Interviewer: The target is a DinB family protein from a Candidatus Bathyarchaeota archaeon: MSGKVSLMKRFAEIAFERFDEAMKNISKEEVDWQPMEEANSIRWILTHLSQQWNVGIPRILKGDPEFKPEGWPADYVGRSCSFEKLMDDLKNGKNAVLRGLEELDPAELEAEIPLWGGTRKREYGLLIYLSEIYHHEGQIAYLRGAIRRRRQTDEHFPT

The starting minibinder is: HSFEDFEFDKEDFELLIELFLDTLKQMIKDGFDKSSIEYAFDIFKLFFADQEEEMLEIIKKNEELKEAYEAIKKYLKRKN

Modelled complex:
């Protein structure tokens, strides 16, 4: 039986592959592009994902609700870091998630851990956070399409 | 690397269906908003898209899975 660990790992791999495709050739300008009003920028989405990958998922994998990387800021999501720092954080977070899943024992998936003000099975928390990757890669792809359409209009007016 | 390239043996397939349905039921109990639950359900359907008929046959033959699947569908169809 390949088991639930094999499923969880494959689910994560596909999610990251889709994310990497959505991010292909992304630029600082695109990341910082501010949609009108209160719509979330790609930067906000990426910062949110980075927090999930570097802190949220590792807490679930370890069963340690207090875990965070050395030096991780308490206000990470509210910060404005460099484009390069954000890309590095995403890369490190992705690698941490994939390594943690590779090392996971099948029995540990059904173990109950402290999560969201109660106790939940580890597999429940993992599936929810990994699903967030799919959601946000779709949002990123949508926003990049919107940027491309506006750039084409601005450049090609009326060229 | 789409979902359509993902293959399951039969015993793993039933476990995966159960895992996704249990997750959706727990999201409802935990008070996730409806759009988040609908979104997760859509990913579940996409994940099994190439084997949808086999998935539905497994669900149909297992009363507990069938009840869960129908309850989730009914919940998502409500106007609240």
């Amino acid at each position: 039986m390949s088991g639930k660990v094999s499923l969880m790992k494959r689910f994560a791999e596909i999610a990251f592959e889709r994310f990497d495709e959505a991010m292909k050739n992304i630029s600082k300008e695109e990341v910082d592009w501010q949609p009108m009003e209160e719509a979330n920028s790609i930067r906000w989405i990426l910062t949110h994902l980075s927090q999930q990958w570097n802190v949220g998922i590792p807490r679930i994998l370890k069963g340690d609700p207090e875990f965070k990387p050395e030096g991780w800021p308490a206000d990470y999501v509210g910060r404005s870091c460099s484009f390069e720092k954000l890309m590095d954080d995403l890369k490190n977070g992705k690698n941490a998630v994939l390594r943690g899943l590779e090392e996971l024992d099948p029995a540990e998936l059904e173990a109950e851990i402290p999560l969201w003000g109660g106790t939940r099975k580890r597999e429940y928390g993992l599936l929810i956070y990994l699903s967030e990757i799919y959601h946000h890669e779709g949002q990123i792809a949508y926003l990049r399409g919107a940027i491309r359409r506006r750039r084409q209009t601005d450049e090609h007016f009326p060229t | 690397h789409s979902f359509e390239d993902f293959e399951f043996d039969k015993e793993d397939f039933e476990l995966l269906i159960e895992l996704f349905l249990d997750t959706l039921k727990q999201m409802i109990k935990d008070g996730f908003d409806k759009s988040s639950i609908e979104y997760a359900f859509d990913i579940f359907k996409l994940f099994f898209a190439d084997q949808e008929e086999e998935m539905l046959e497994i669900i149909k033959k297992n009363e507990e899975l069938k009840e869960a699947y129908e309850a989730i569908k009914k919940y998502l169809k409500r106007k609240n």

Designer: Every structure and outcome here is a computed prediction, untested by experiment.

Interviewer: The binder's F20, in its first helix, rests against the target's F11 and L127. Does F20→H leave binding unchanged?

Designer: No, predicted binding goes down, and the complex cannot be placed reliably. Histidine's polar ring probably suits these greasy neighbours poorly.

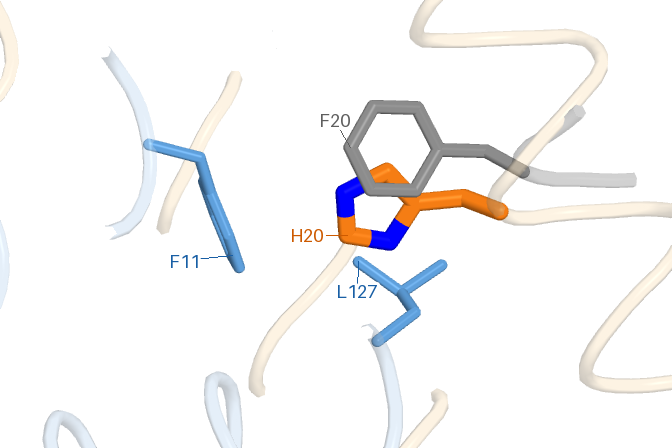
F20→H beside the target's F11 and L127, with the old side chain gray, the new one orange and target residues blue. Here and below, any dashes link polar atoms that lie close in one sampled model; the text goes by what most predictions agree on, which may be fewer bonds.

Interviewer: Any binding penalty from F20→S, at that same spot?

Designer: Yes, a predicted penalty. Serine makes no lasting contact. The binder's F44 reaches the target's L127, but its I43 loses the target's S131. Such a small side chain likely leaves the hydrophobic patch underfilled.

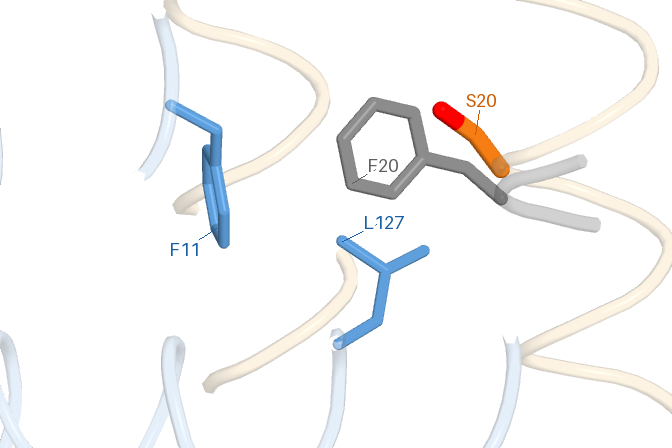
F20→S with the target's F11 and L127.

Interviewer: The binder's loop residue F32 leans on the target's I128. How would a candidate carrying F32→S fare?

Designer: Likely far worse than the baseline, with no dependable binding arrangement. The ring presumably provides nonpolar cover that serine cannot.

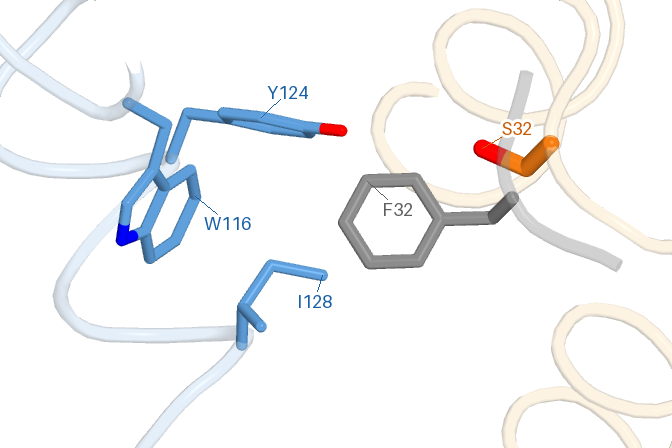
F32→S with the target's W116, Y124 and I128.

Interviewer: T23, in the binder's first helix, meets the target's Y124 and L127. Is T23→I favourable?

Designer: No, it is predicted to be strongly unfavourable, and the docking becomes uncertain. Isoleucine is greasier but also larger, so space may be tight here.

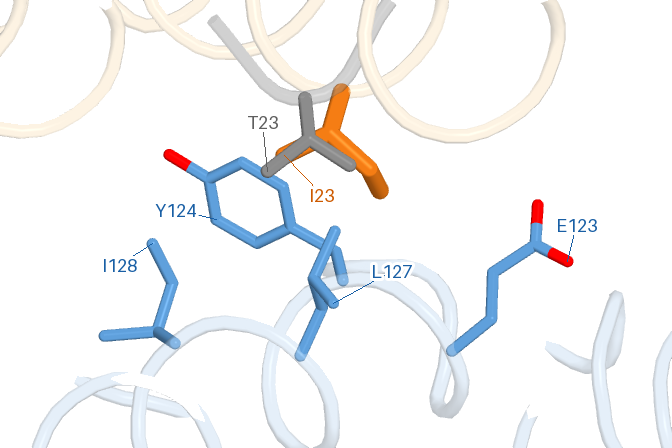
T23→I with the target's E123, Y124, L127 and I128.

Interviewer: L15, on that helix, has no consistent target contact. Would binding be better or worse after L15→Y?

Designer: Worse, as modelled. Tyrosine reaches the target's K4 and L7 and hydrogen-bonds to its E123, while the binder's D30 stops nestling against the target's Y124. The new contacts bring no net gain, for reasons that are unclear.

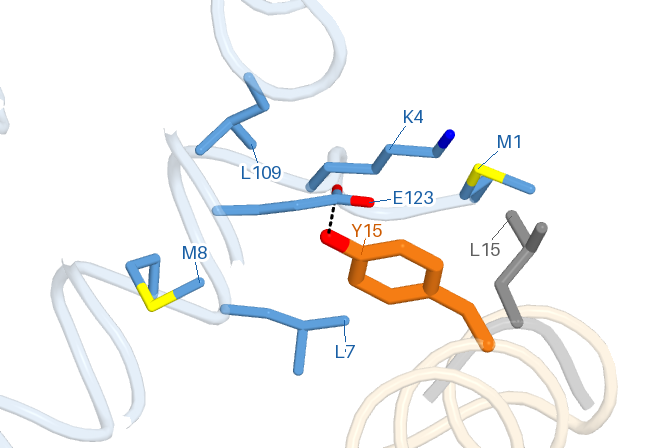
L15→Y with target residues including K4, L7 and E123.

Interviewer: Back to the binder's F20, against the target's F11 and L127. Does F20→W leave binding unchanged?

Designer: No, predicted binding falls, and the placement is unreliable. Tryptophan may be too bulky. With histidine and serine also losing, the site seems to want phenylalanine's size and nonpolar character together.

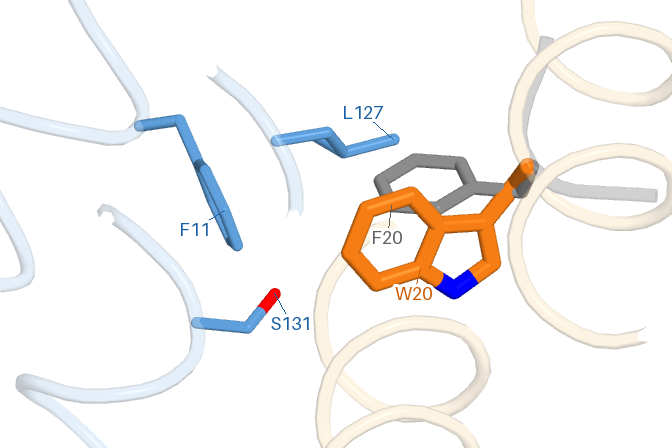
F20→W with the target's F11, L127 and S131.

Interviewer: D12, in the binder's first helix, only grazes the target's G3. Any penalty from D12→Q?

Designer: Yes, a large predicted one, with no trustworthy docking. So faint a contact doesn't explain it. Aspartate might stabilise the start of the helix, or its charge might matter.

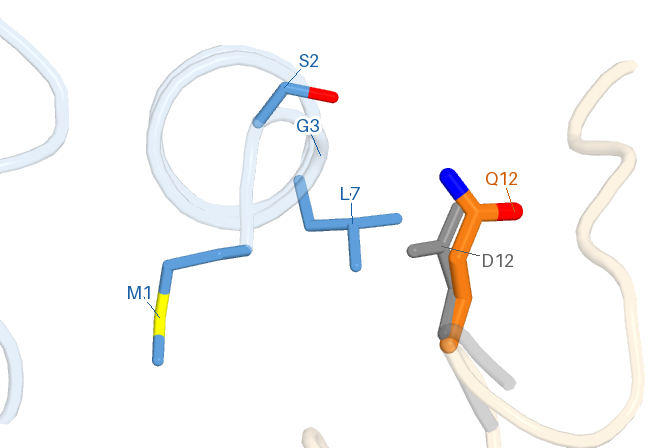
D12→Q with the target's M1, S2, G3 and L7.

Interviewer: I43, in the binder's second helix, sits against the target's F11, S131 and Y134. How would I43→E fare?

Designer: Likely worse than the baseline, and the binder's position is left in doubt. Burying a charge beside aromatic rings is probably costly.

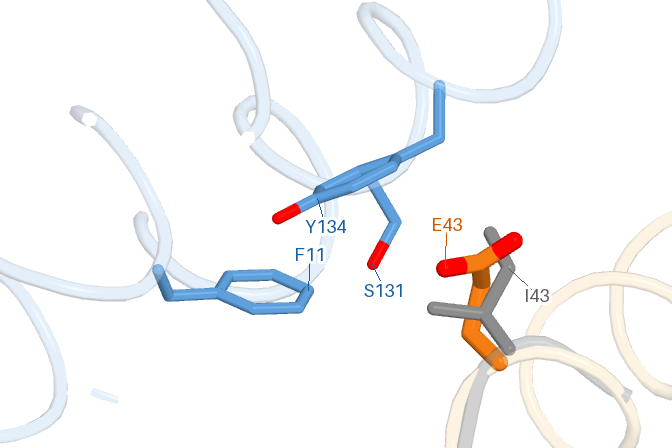
I43→E, laid onto the earlier design's pose, with the target's F11, S131 and Y134.

Interviewer: Further along that helix, F47 contacts the target's F11 and I14. Is F47→M favourable?

Designer: No, the prediction is much worse, without a convincing bound arrangement. Methionine is hydrophobic too, so the ring's broad, rigid face may be what counts.

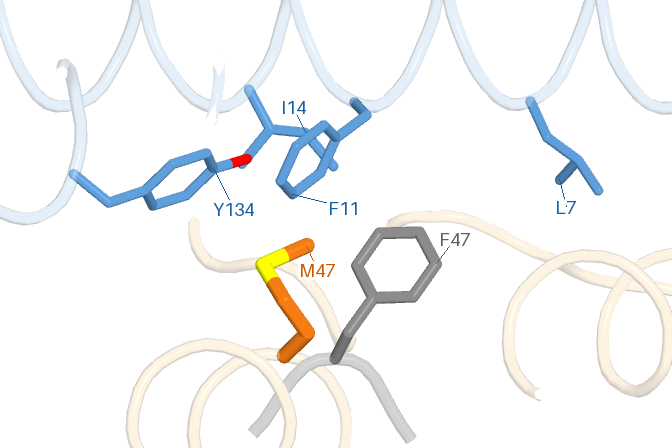
F47→M with the target's L7, F11, I14 and Y134.

Interviewer: The binder's Y39, also in the second helix, lies against the target's H135 and hydrogen-bonds to it. Better or worse after Y39→F?

Designer: Neither; predicted binding is similar, so the baseline stays. Phenylalanine touches the target's Y134 and H135. The binder's F20 trades the target's F11 for L7, its F44 picks up F11, and its I43 loses S131. The hydroxyl appears dispensable.

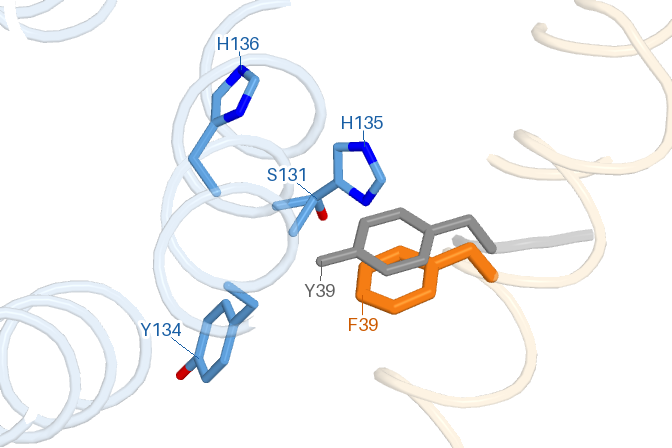
Y39→F with the target's S131, Y134, H135 and H136.

Interviewer: L19, in the binder's first helix, touches the target's E123 and L127. Does L19→Y leave binding unchanged?

Designer: No, predicted binding drops sharply, and no clear docking emerges. A long aromatic side chain may crowd a space that leucine fits.

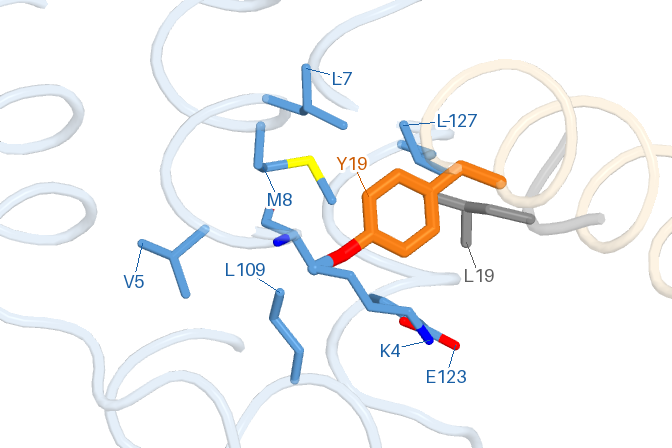
L19→Y with target residues including L7, E123 and L127.

Interviewer: Any penalty from L15→M, where the binder's leucine has no regular target partner?

Designer: Yes, a predicted penalty, with an uncertain placement. The contacts offer no explanation. Since tyrosine also loses, leucine may help support the binder's own helix.

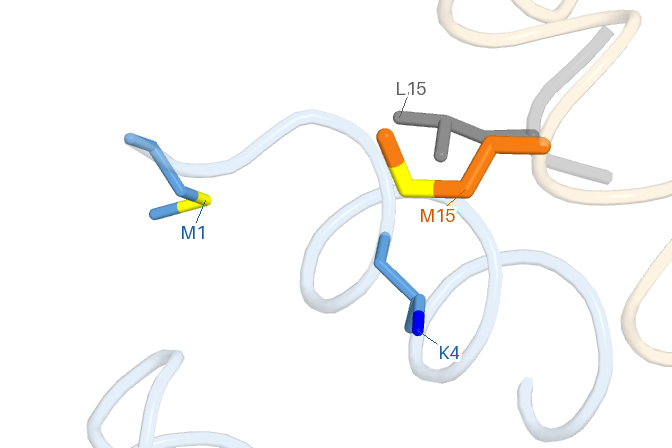
L15→M with the target's M1 and K4.

Interviewer: A40, in the binder's second helix, also lacks a lasting target contact. How would A40→V fare?

Designer: Likely far better, and this candidate becomes the baseline. Valine itself only brushes the target's S131. Elsewhere, the binder's T23 gains the target's I128, Q26 gains a backbone hydrogen bond with the target's Y124, and Y39 reaches the target's S131, although D30 no longer nestles against Y124. The extra bulk may settle the binder's helices into a better fit.

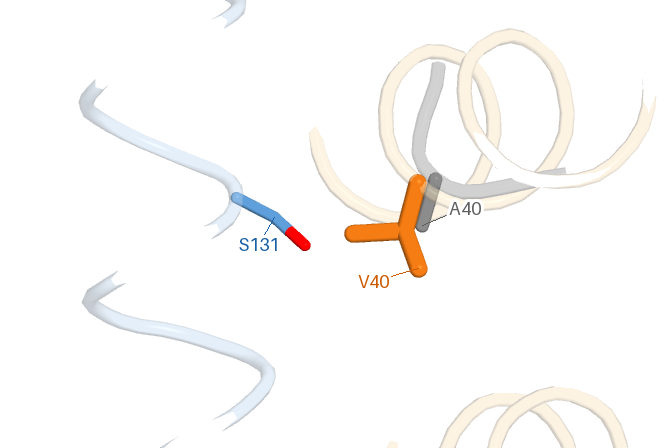
A40→V with the target's S131.

Interviewer: With V40 in place, the binder's I43 still meets the target's F11, S131 and Y134. Is I43→Y favourable?

Designer: No, it is predicted to be unfavourable. Tyrosine keeps those partners and hydrogen-bonds to the backbone of the target's F11. The binder's Y39 gains a hydrogen bond to H135 and its L46 reaches Y134, but its F3 loses the target's R18 and Y134, and its D12 loses L7. Given glutamate's result too, a compact hydrophobic side chain seems to fit best.

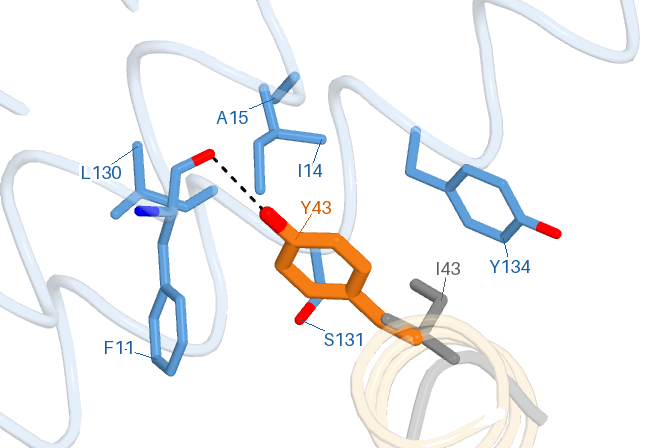
I43→Y with target residues including F11, S131 and Y134.

Interviewer: In this baseline, the binder's Y39 contacts the target's S131, E132 and H135, hydrogen-bonding to E132. Better or worse after Y39→M?

Designer: Better, by prediction, so M39 joins V40 in the baseline. Methionine keeps those neighbours without the hydrogen bond, and the binder's F47 gains contact with the target's I14. As with phenylalanine, the hydroxyl seems unnecessary, and a flexible chain may fit more snugly than a ring.

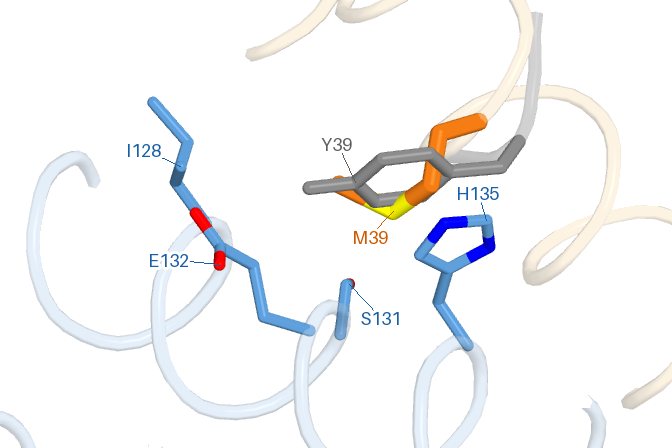
Y39→M with the target's I128, S131, E132 and H135.

Interviewer: The binder's S2, in its opening loop, skims the target's I14. Does S2→E leave binding unchanged?

Designer: Yes, predicted binding is about the same, and the baseline keeps serine. Glutamate only just reaches the target's R18, probably too loosely for the opposite charges to help.

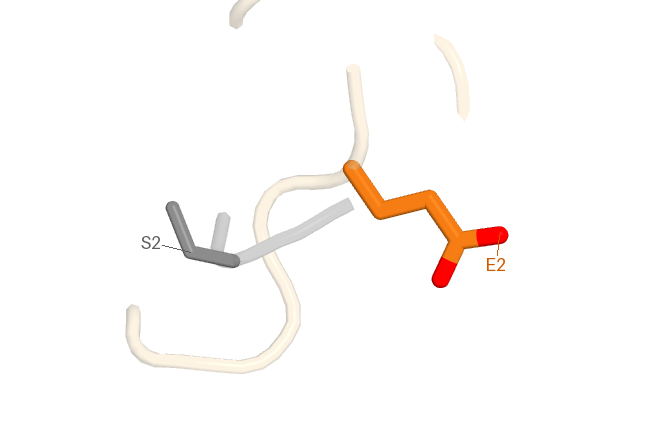
S2→E, with the old binder laid onto the new pose and no target residue close enough to draw.

Interviewer: Which design comes out best overall?

Designer: The one carrying Y39→M/A40→V. It has a confidently modelled interface and is predicted to bind far better than the start: HSFEDFEFDKEDFELLIELFLDTLKQMIKDGFDKSSIEMVFDIFKLFFADQEEEMLEIIKKNEELKEAYEAIKKYLKRKN

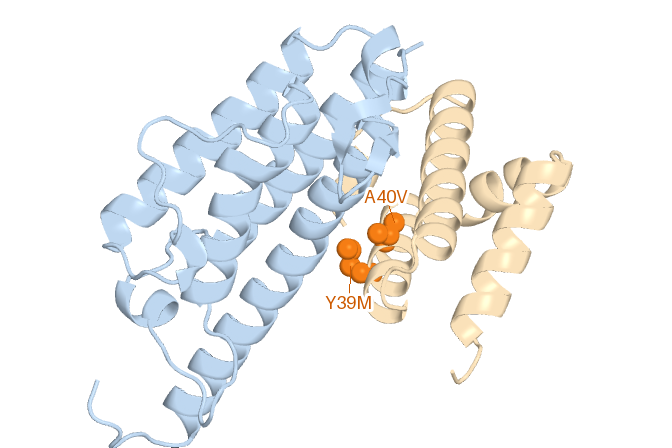
The final complex, with the target pale blue, the binder pale orange and the substituted side chains as orange spheres.

Interviewer: What does this target want from a binder?

Designer: The predictions favour closely fitted hydrophobic cover over the target's helical surface, especially L7, F11, I14, Y124, L127, I128 and Y134. On the binder, that means phenylalanine at 20 and 47 against the target's F11, leucine at 19 and a small threonine at 23 against L127, and isoleucine at 43 between F11 and Y134. They also favour valine at 40, flexible methionine at 39, and keeping D12, L15 and F32, which now lies against the target's W116.

The binder's F8, L16 and M27 add nonpolar contact, and its D30 forms a salt bridge with the target's R120, though none of these is varied here.

The predictions argue against polar or charged replacements at 20, 32 and 43, and against extra bulk at 19, 20, 23 and 43. They also caution against chasing hydrogen bonds: tyrosines at 15 and 43 add them and fare worse, while methionine at 39 gives one up and fares better.